A helical minibinder against cell adhesion molecule 3

The surface this binder covers is a stretch of beta sheet and its neighboring loops on an Ig-like C2-type domain of human cell adhesion molecule 3. All structures here are computed models of the binder on its target, and all outcomes are predictions drawn from them rather than measurements.

The target sequence is PTAMIRPDPPHPREGQKLLLHCEGRGNPVPQQYLWEKEGSVPPLKMTQESALIFPFLNKSDSGTYGCTATSNMGSYKAYYTLN

The starting binder, 83 residues long, is MHHGSKRGRRLRRRKRRVRMTMNTLQILNNADNRATRYLQKYGHDHHADQEKLRRTKEVVKAVEKHIEKTEKNLDKALAKLAQ

Predicted starting complex, target first:
């Protein structure tokens, strides 16, 4: 099983809408997703939706993001660095 | 008596379920601690980022709800292991 964060669009640009999809092959379907950003003390969001949405991508959004997806069977984590 | 591989596999599965549930609870407790610490530090600071405070309050609500569910799942997993 593998976990990853997939950006949509694949090459994000400032001013675009961006979705970060938290995906896991071979893992049970998650019930909750916890999103975090490196360097930020509070987590960003905890939601049932698998994507973190940036409606209008900003320079300040740069950094490394993590998702933790949880299910009844356990958790998986993935990371993505947004430049 | 013949305690075949079926009994051994069931015991390992039940132990794994307890371990995985405890790991999830640890992740959730960490997220809760970070979010509540942030709110304690900045919750009454008029100069602090108000949207980040609002978002962090929503994280606490979601995380604590999921902690409650996970604690119930742990209770069930422990009861099953004791059988």
């Amino acid at each position: 099983p593998t976990a990853m964060i997939r950006p949509d669009p694949p090459h994000p640009r400032e001013g675009q809408k961006l979705l970060l999809h938290c995906e896991g092959r071979g893992n049970p379907v998650p019930q909750q997703y916890l999103w975090e950003k490196e360097g930020s003390v509070p987590p960003l969001k905890m939601t049932q939706e698998s994507a973190l949405i940036f409606p209008f991508l900003n320079k300040s959004d740069s950094g490394t993001y993590g998702c933790t997806a949880t299910s009844n069977m356990g958790s998986y984590k993935a990371y993505y660095t947004l430049n | 008596m013949h305690h075949g591989s079926k009994r051994g596999r069931r015991l390992r599965r039940r132990k794994r379920r307890v371990r995985m549930t405890m790991n999830t609870l640890q992740i959730l407790n960490n997220a809760d601690n970070r979010a509540t610490r942030y709110l304690q530090k900045y919750g009454h600071d008029h100069h602090a980022d108000q949207e980040k405070l609002r978002r962090t309050k929503e994280v606490v609500k979601a995380v604590e709800k999921h902690i409650e569910k996970t604690e119930k799942n742990l209770d069930k997993a422990l009861a099953k292991l004791a059988q």

The target's strands present Gln32, Leu34, Glu36, Met46, Thr68, Thr70 and Ser75. One loop adds Ser40, Val41, Pro42 and Pro43, and another adds Asn72 and Met73. The binder lays two helices across this surface, the first making contact from Arg17 to Tyr38 and the second from Lys52 to His66. Each trial mutates the best design so far and is judged against it.

In trial 1, R34I leaves the binder's predicted hold on the target far looser. Binder Arg34, on helix 1, forms a salt bridge with target Glu36, hydrogen bonds to the Val41 backbone and rests against Val41 and Pro43. With isoleucine, the binder has no reliable placement. A short hydrocarbon can replace neither polar interaction, which probably explains the loss.

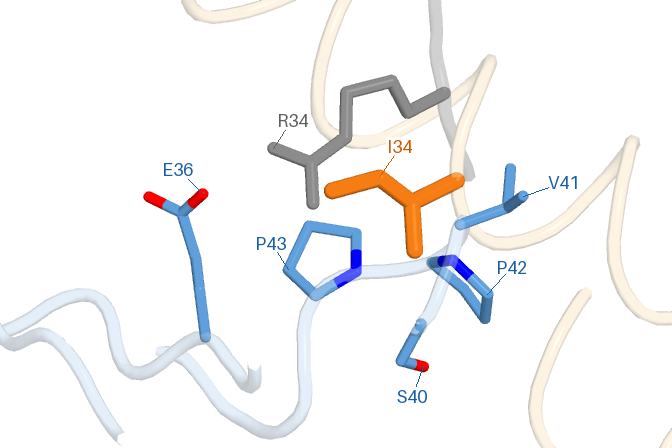
R34I near target Glu36, Val41 and Pro43, with the variant laid onto the earlier pose, the old side chain gray, the new one orange and target residues blue. Here and below, any dashes link polar atoms that lie close in one sampled model; the text counts only contacts that most of the models share.

After T24A, in trial 2, the predicted affinity is much lower. Binder Thr24, on helix 1, sits against target Thr70 and hydrogen bonds to Ser75, whereas the alanine variant cannot be positioned with confidence. Alanine lacks both the hydroxyl and the branch of threonine, so the cost may lie in bonding, fit or both.

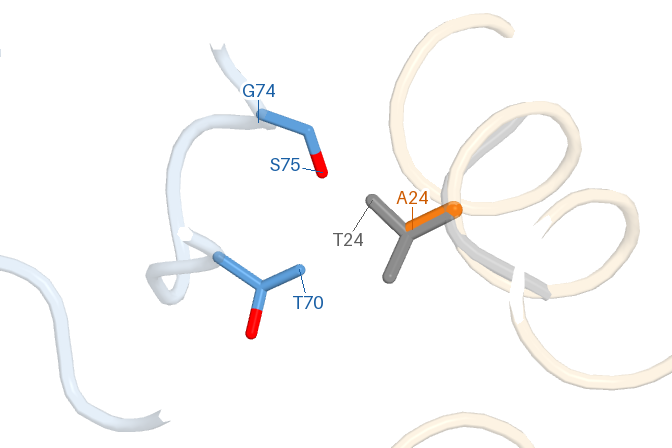
T24A laid onto the earlier pose, beside target Thr70, Gly74 and Ser75.

The computed binding call for Q40H, in trial 3, is a gain. Neither glutamine nor histidine at this helix 1 position keeps a steady contact with the target, so the contacts do not explain the improvement. Q40H is carried forward, and this variant replaces the start as the best design so far.

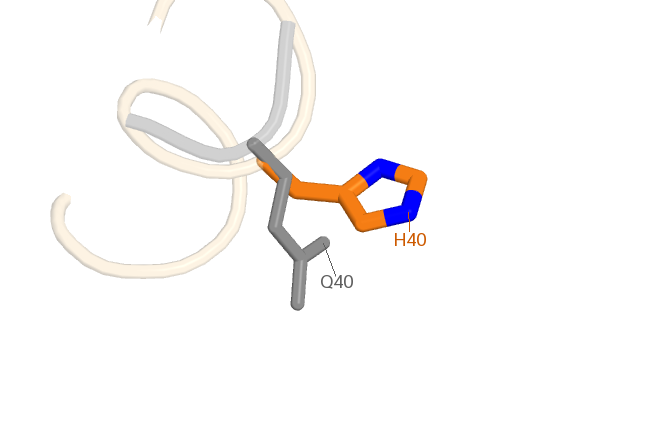
Q40H, with no target residue close enough to be drawn.

Trial 4 checks T21L in silico, and it looks like a wash. Binder Thr21, on helix 1, has no lasting target contact. Leucine reaches just far enough to graze target Asn72, Met73 and Gly74, and binder Thr24 gains a hydrogen bond to the backbone of target Ser75. These additions appear too marginal to matter here, and the variant is set aside.

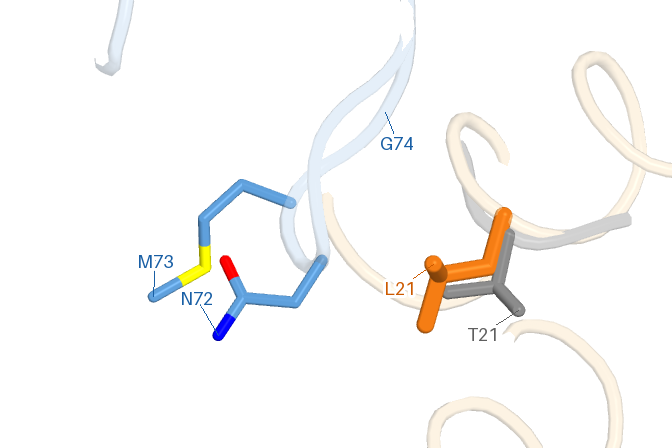
T21L beside target Asn72, Met73 and Gly74.

The takeaway for V63F/H66M, in trial 5, is that predicted binding deteriorates sharply. On helix 2, binder Val63 and His66 both touch target Met46, and His66 also meets Gln32. The double mutant finds no dependable position. A phenyl ring may crowd Met46, or methionine may suit the polar surroundings of Gln32 poorly, but the two effects cannot be separated.

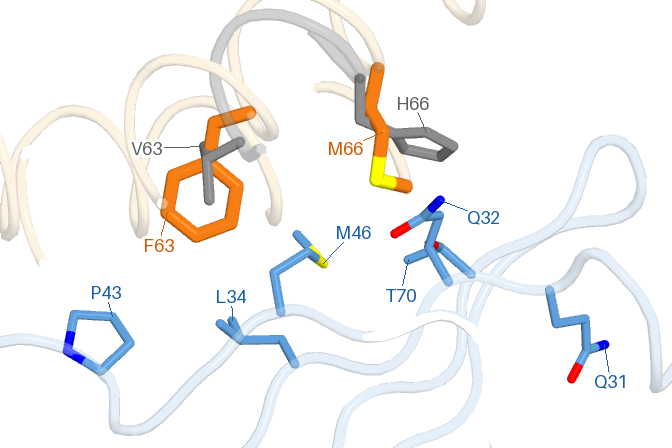
V63F/H66M among target Gln32, Leu34, Met46 and Thr70.

In trial 6, A62Y leaves the modeled hold looser than that of the best design so far. Binder Ala62, on helix 2, touches only target Met46, while tyrosine reaches Gln32, Thr47 and Gln48 as well. However, binder His66, one turn along, loses its contacts with target Gln32 and Met46. The large ring seems to win its place at a neighbor's expense.

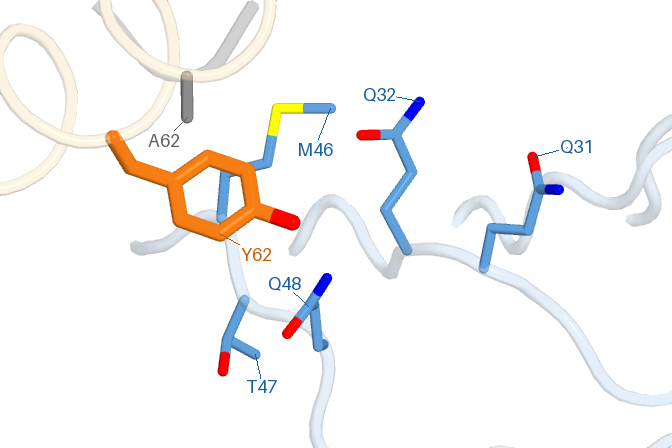
A62Y with target Gln32, Met46, Thr47 and Gln48.

After N30D, in trial 7, the expected affinity is far lower. Neither asparagine nor aspartate at this helix 1 position contacts the target steadily, yet the binder shifts on the surface. Direct contacts offer no explanation, and a swap that preserves shape while adding a charge is evidently not always mild.

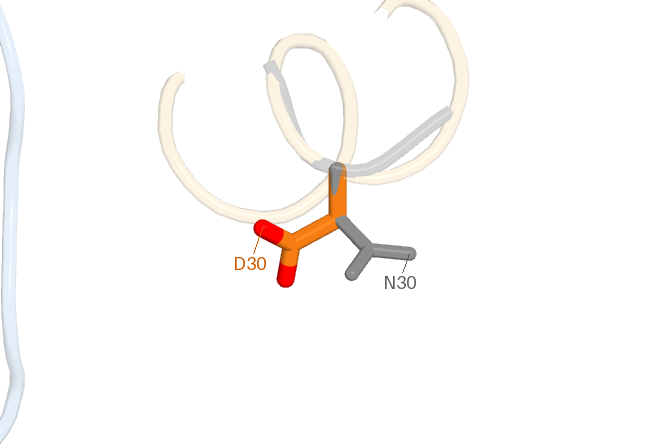
N30D with the old binder laid onto the new pose and no target residue near enough to draw.

The predicted binding call for R17L/R55V, in trial 8, is a heavy loss. Binder Arg17, on helix 1, lies against target Met73, and binder Arg55, on helix 2, only brushes target Leu44. With both replaced, the binder's placement becomes uncertain. The pair removes two long, positively charged side chains at once, so neither mutation can be blamed alone.

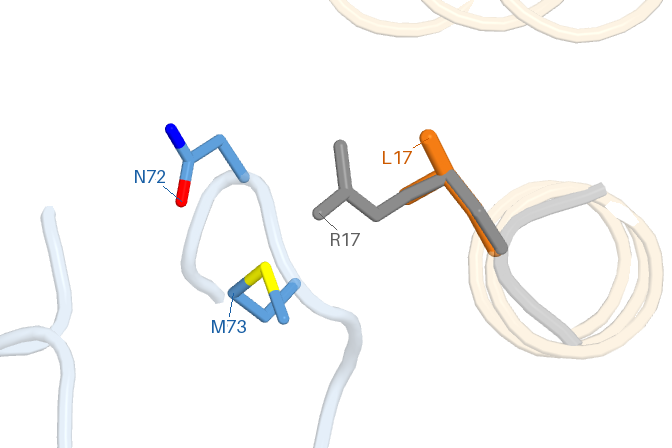
R17L near target Asn72 and Met73, with the variant laid onto the earlier pose.

Checked in silico in trial 9, T24M looks like a major downgrade. Binder Thr24 again gives up its fit against target Thr70 and its hydrogen bond to Ser75, and no convincing complex emerges. Since a smaller and a larger nonpolar residue both fail, this site probably needs a compact side chain with a hydroxyl.

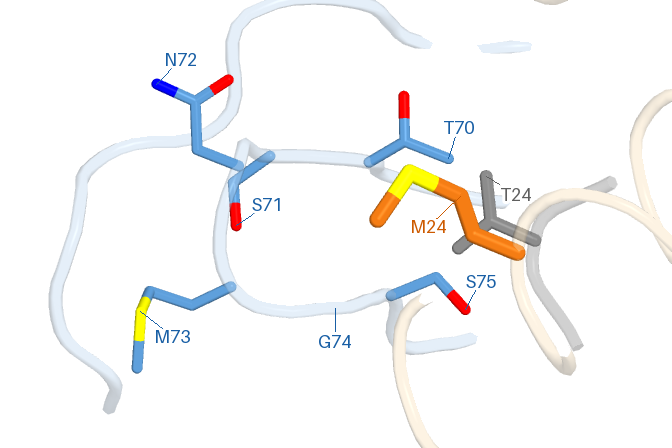
T24M beside the target stretch from Thr70 to Ser75.

For L28F/R34H, in trial 10, the takeaway is that modeled binding deteriorates greatly. Binder Leu28, on helix 1, contacts target Met46, while binder Arg34 pairs with target Glu36 and bonds to the backbones of Ser40 and Val41. The variant has no trustworthy placement. Histidine is shorter than arginine and mostly uncharged, so the result echoes R34I, although phenylalanine's bulk could also contribute.

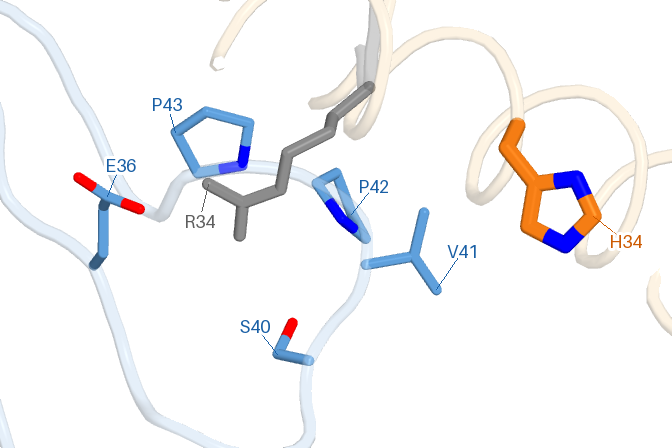
R34H near target Glu36, Ser40 and Val41, with the variant laid onto the earlier pose.

In trial 11, R17I leaves the predicted hold about as it was. Isoleucine leans on target Met73 just as binder Arg17 does, which suggests that this contact depends on hydrocarbon surface more than charge. That casts some suspicion on R55V in trial 8, though leucine and isoleucine need not behave alike. Arg17 stays.

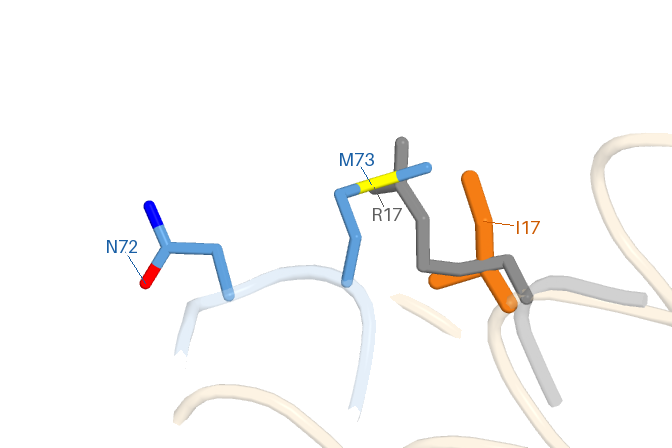
R17I next to target Asn72 and Met73.

After A35L, in trial 12, the computed affinity is much lower. Binder Ala35, on helix 1, lightly touches target Pro42 and Pro43, and with leucine the binder no longer settles into a clear position. Consecutive prolines make a stiff segment, which probably cannot give way to a larger side chain. A light contact need not mean spare room.

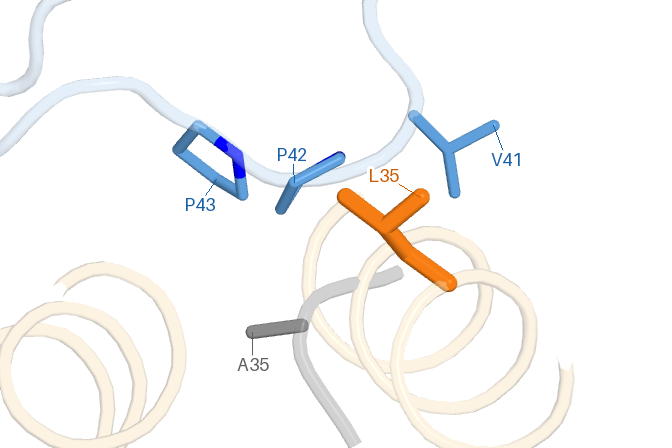
A35L laid onto the earlier pose, facing target Val41, Pro42 and Pro43.

The modeled binding call for H66E, in trial 13, is a gain. Glutamate lies against target Gln32 and Met46, the same partners as binder His66, so no new contact accounts for the result. A flexible side chain that accepts hydrogen bonds may simply suit the polar patch around target Gln32 and Thr70 better. H66E joins Q40H in the best design so far.

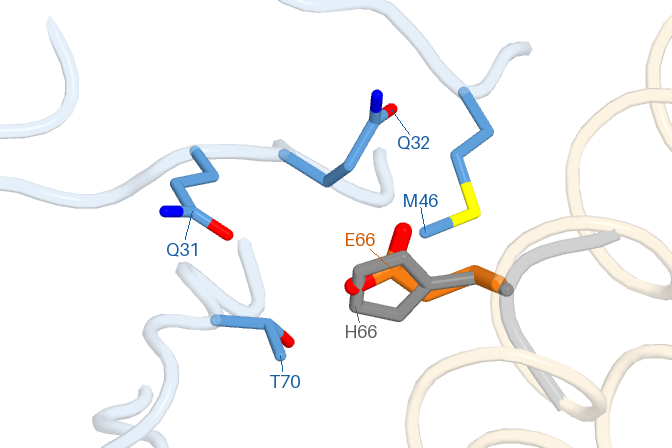
H66E with target Gln31, Gln32, Met46 and Thr70.

Trial 14 checks R37M in silico, and it looks like a severe downgrade. Binder Arg37, on helix 1, only skims target Val41, yet the methionine variant cannot be placed reliably. So faint a contact does not explain so large a loss, though the missing positive charge might play a part.

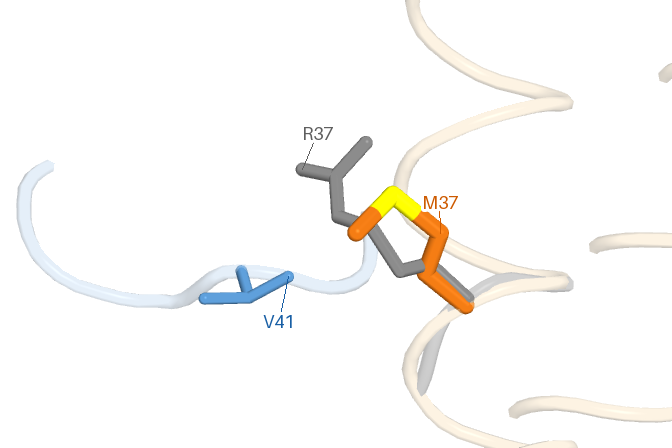
R37M laid onto the earlier pose, near target Val41.

The takeaway for K69S, in trial 15, is that predicted binding holds steady. Binder Lys69, on helix 2, hydrogen bonds to target Gln31, and the shorter serine loses that contact. Meanwhile binder Thr24 gains packing and a backbone hydrogen bond with target Ser75, and binder Glu66 gains a hydrogen bond to target Thr70. The changes may cancel out, and Lys69 is retained.

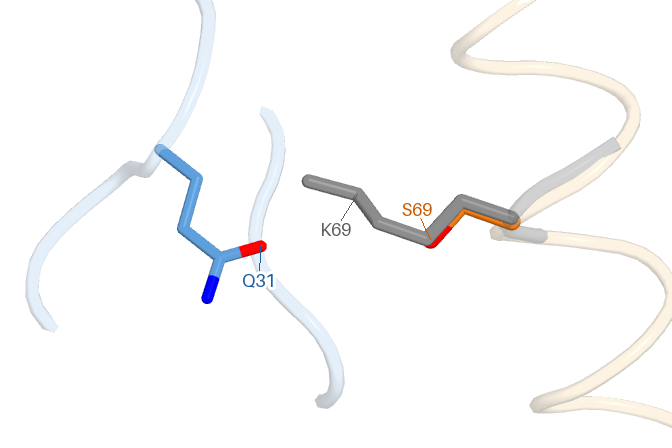
K69S beside target Gln31.

In trial 16, T21L/A35G leaves the predicted hold tighter. Where binder Thr21 has no steady partner, Leu21 rests on target Met73, and binder Gly35 grazes target Pro42 and Pro43 much as alanine does. Elsewhere, binder Ala31 gains contact with target Pro43, and binder Thr24 settles against target Ser75 and bonds to its backbone. In exchange, binder Leu28 leaves target Met46, and binder Arg55 loses its packing and backbone hydrogen bond with target Leu44.

One reading is that removing a methyl group lets helix 1 sit closer to the prolines, which also fits the failure of A35L, while leucine offers Met73 a nonpolar partner. T21L alone makes little difference in trial 4, but that design lacks H66E, and A35G is never tested alone. The credit goes to the pair, and both are carried forward.

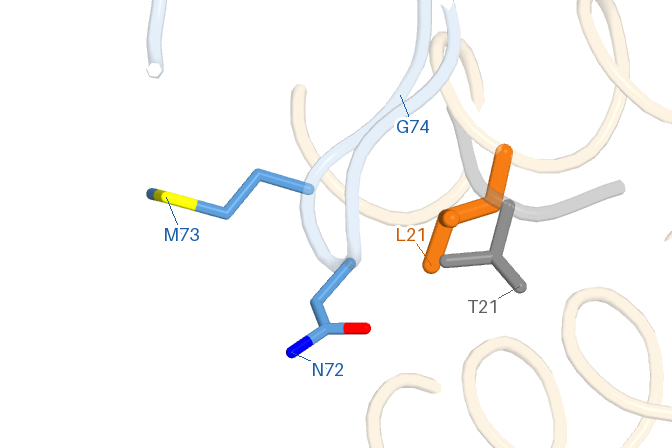
T21L in the double mutant, with target Asn72, Met73 and Gly74.

After N30Y, in trial 17, the predicted affinity is far lower. Tyrosine, like binder Asn30, makes no steady target contact, but binder Ala31 loses touch with target Pro43. Both aspartate and tyrosine fare badly here, so neither charge nor bulk alone is a sufficient explanation. Asparagine may help seat helix 1 indirectly, and it stays.

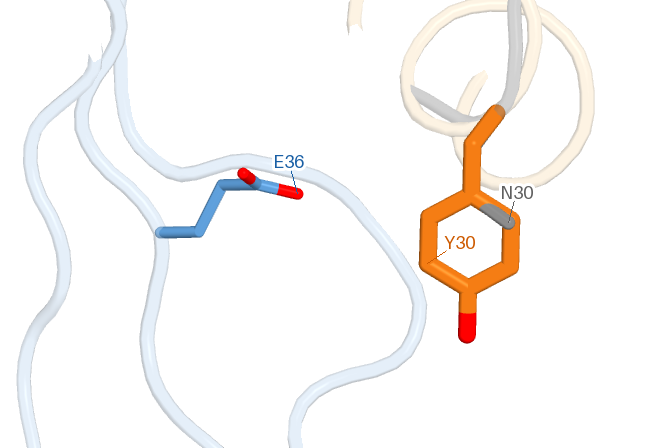
N30Y near target Glu36.

The best design overall is the one from trial 16, carrying T21L/A35G/Q40H/H66E. It is predicted to bind far better than the start, and its interface is modeled with confidence.

Its sequence is MHHGSKRGRRLRRRKRRVRMLMNTLQILNNADNRGTRYLHKYGHDHHADQEKLRRTKEVVKAVEKEIEKTEKNLDKALAKLAQ

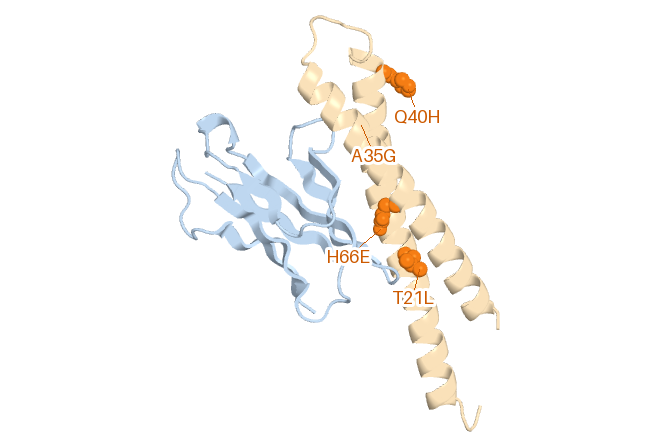
The whole final complex, with the target pale blue, the binder pale orange and the side chains changed by T21L/A35G/Q40H/H66E as orange spheres.

Against this target, the predictions favor two polar anchors on helix 1. One is a long, positive arginine at binder position 34, reaching target Glu36 and the backbones of Ser40 and Val41. The other is a compact threonine at 24, bonding to target Ser75. Around them the favored surface is nonpolar, with binder Ile27 on target Thr68, and binder Leu21 and either arginine or isoleucine at 17 on target Met73. Small residues, binder Ala31 and Gly35, suit the approach to the target's prolines, with Gly35 supported only in combination with Leu21.

On helix 2, the predictions favor modest hydrophobic side chains, binder Val59, Ala62 and Val63, around target Met46, and glutamate at 66 beside target Gln32 and Thr70. They also prefer His40, Asn30 and Arg37 on the binder's first helix, for reasons the contacts leave open. They argue against replacing either anchor, adding bulk at binder position 35, bringing large aromatic rings up to target Met46, or assuming that a residue with little contact is free to change.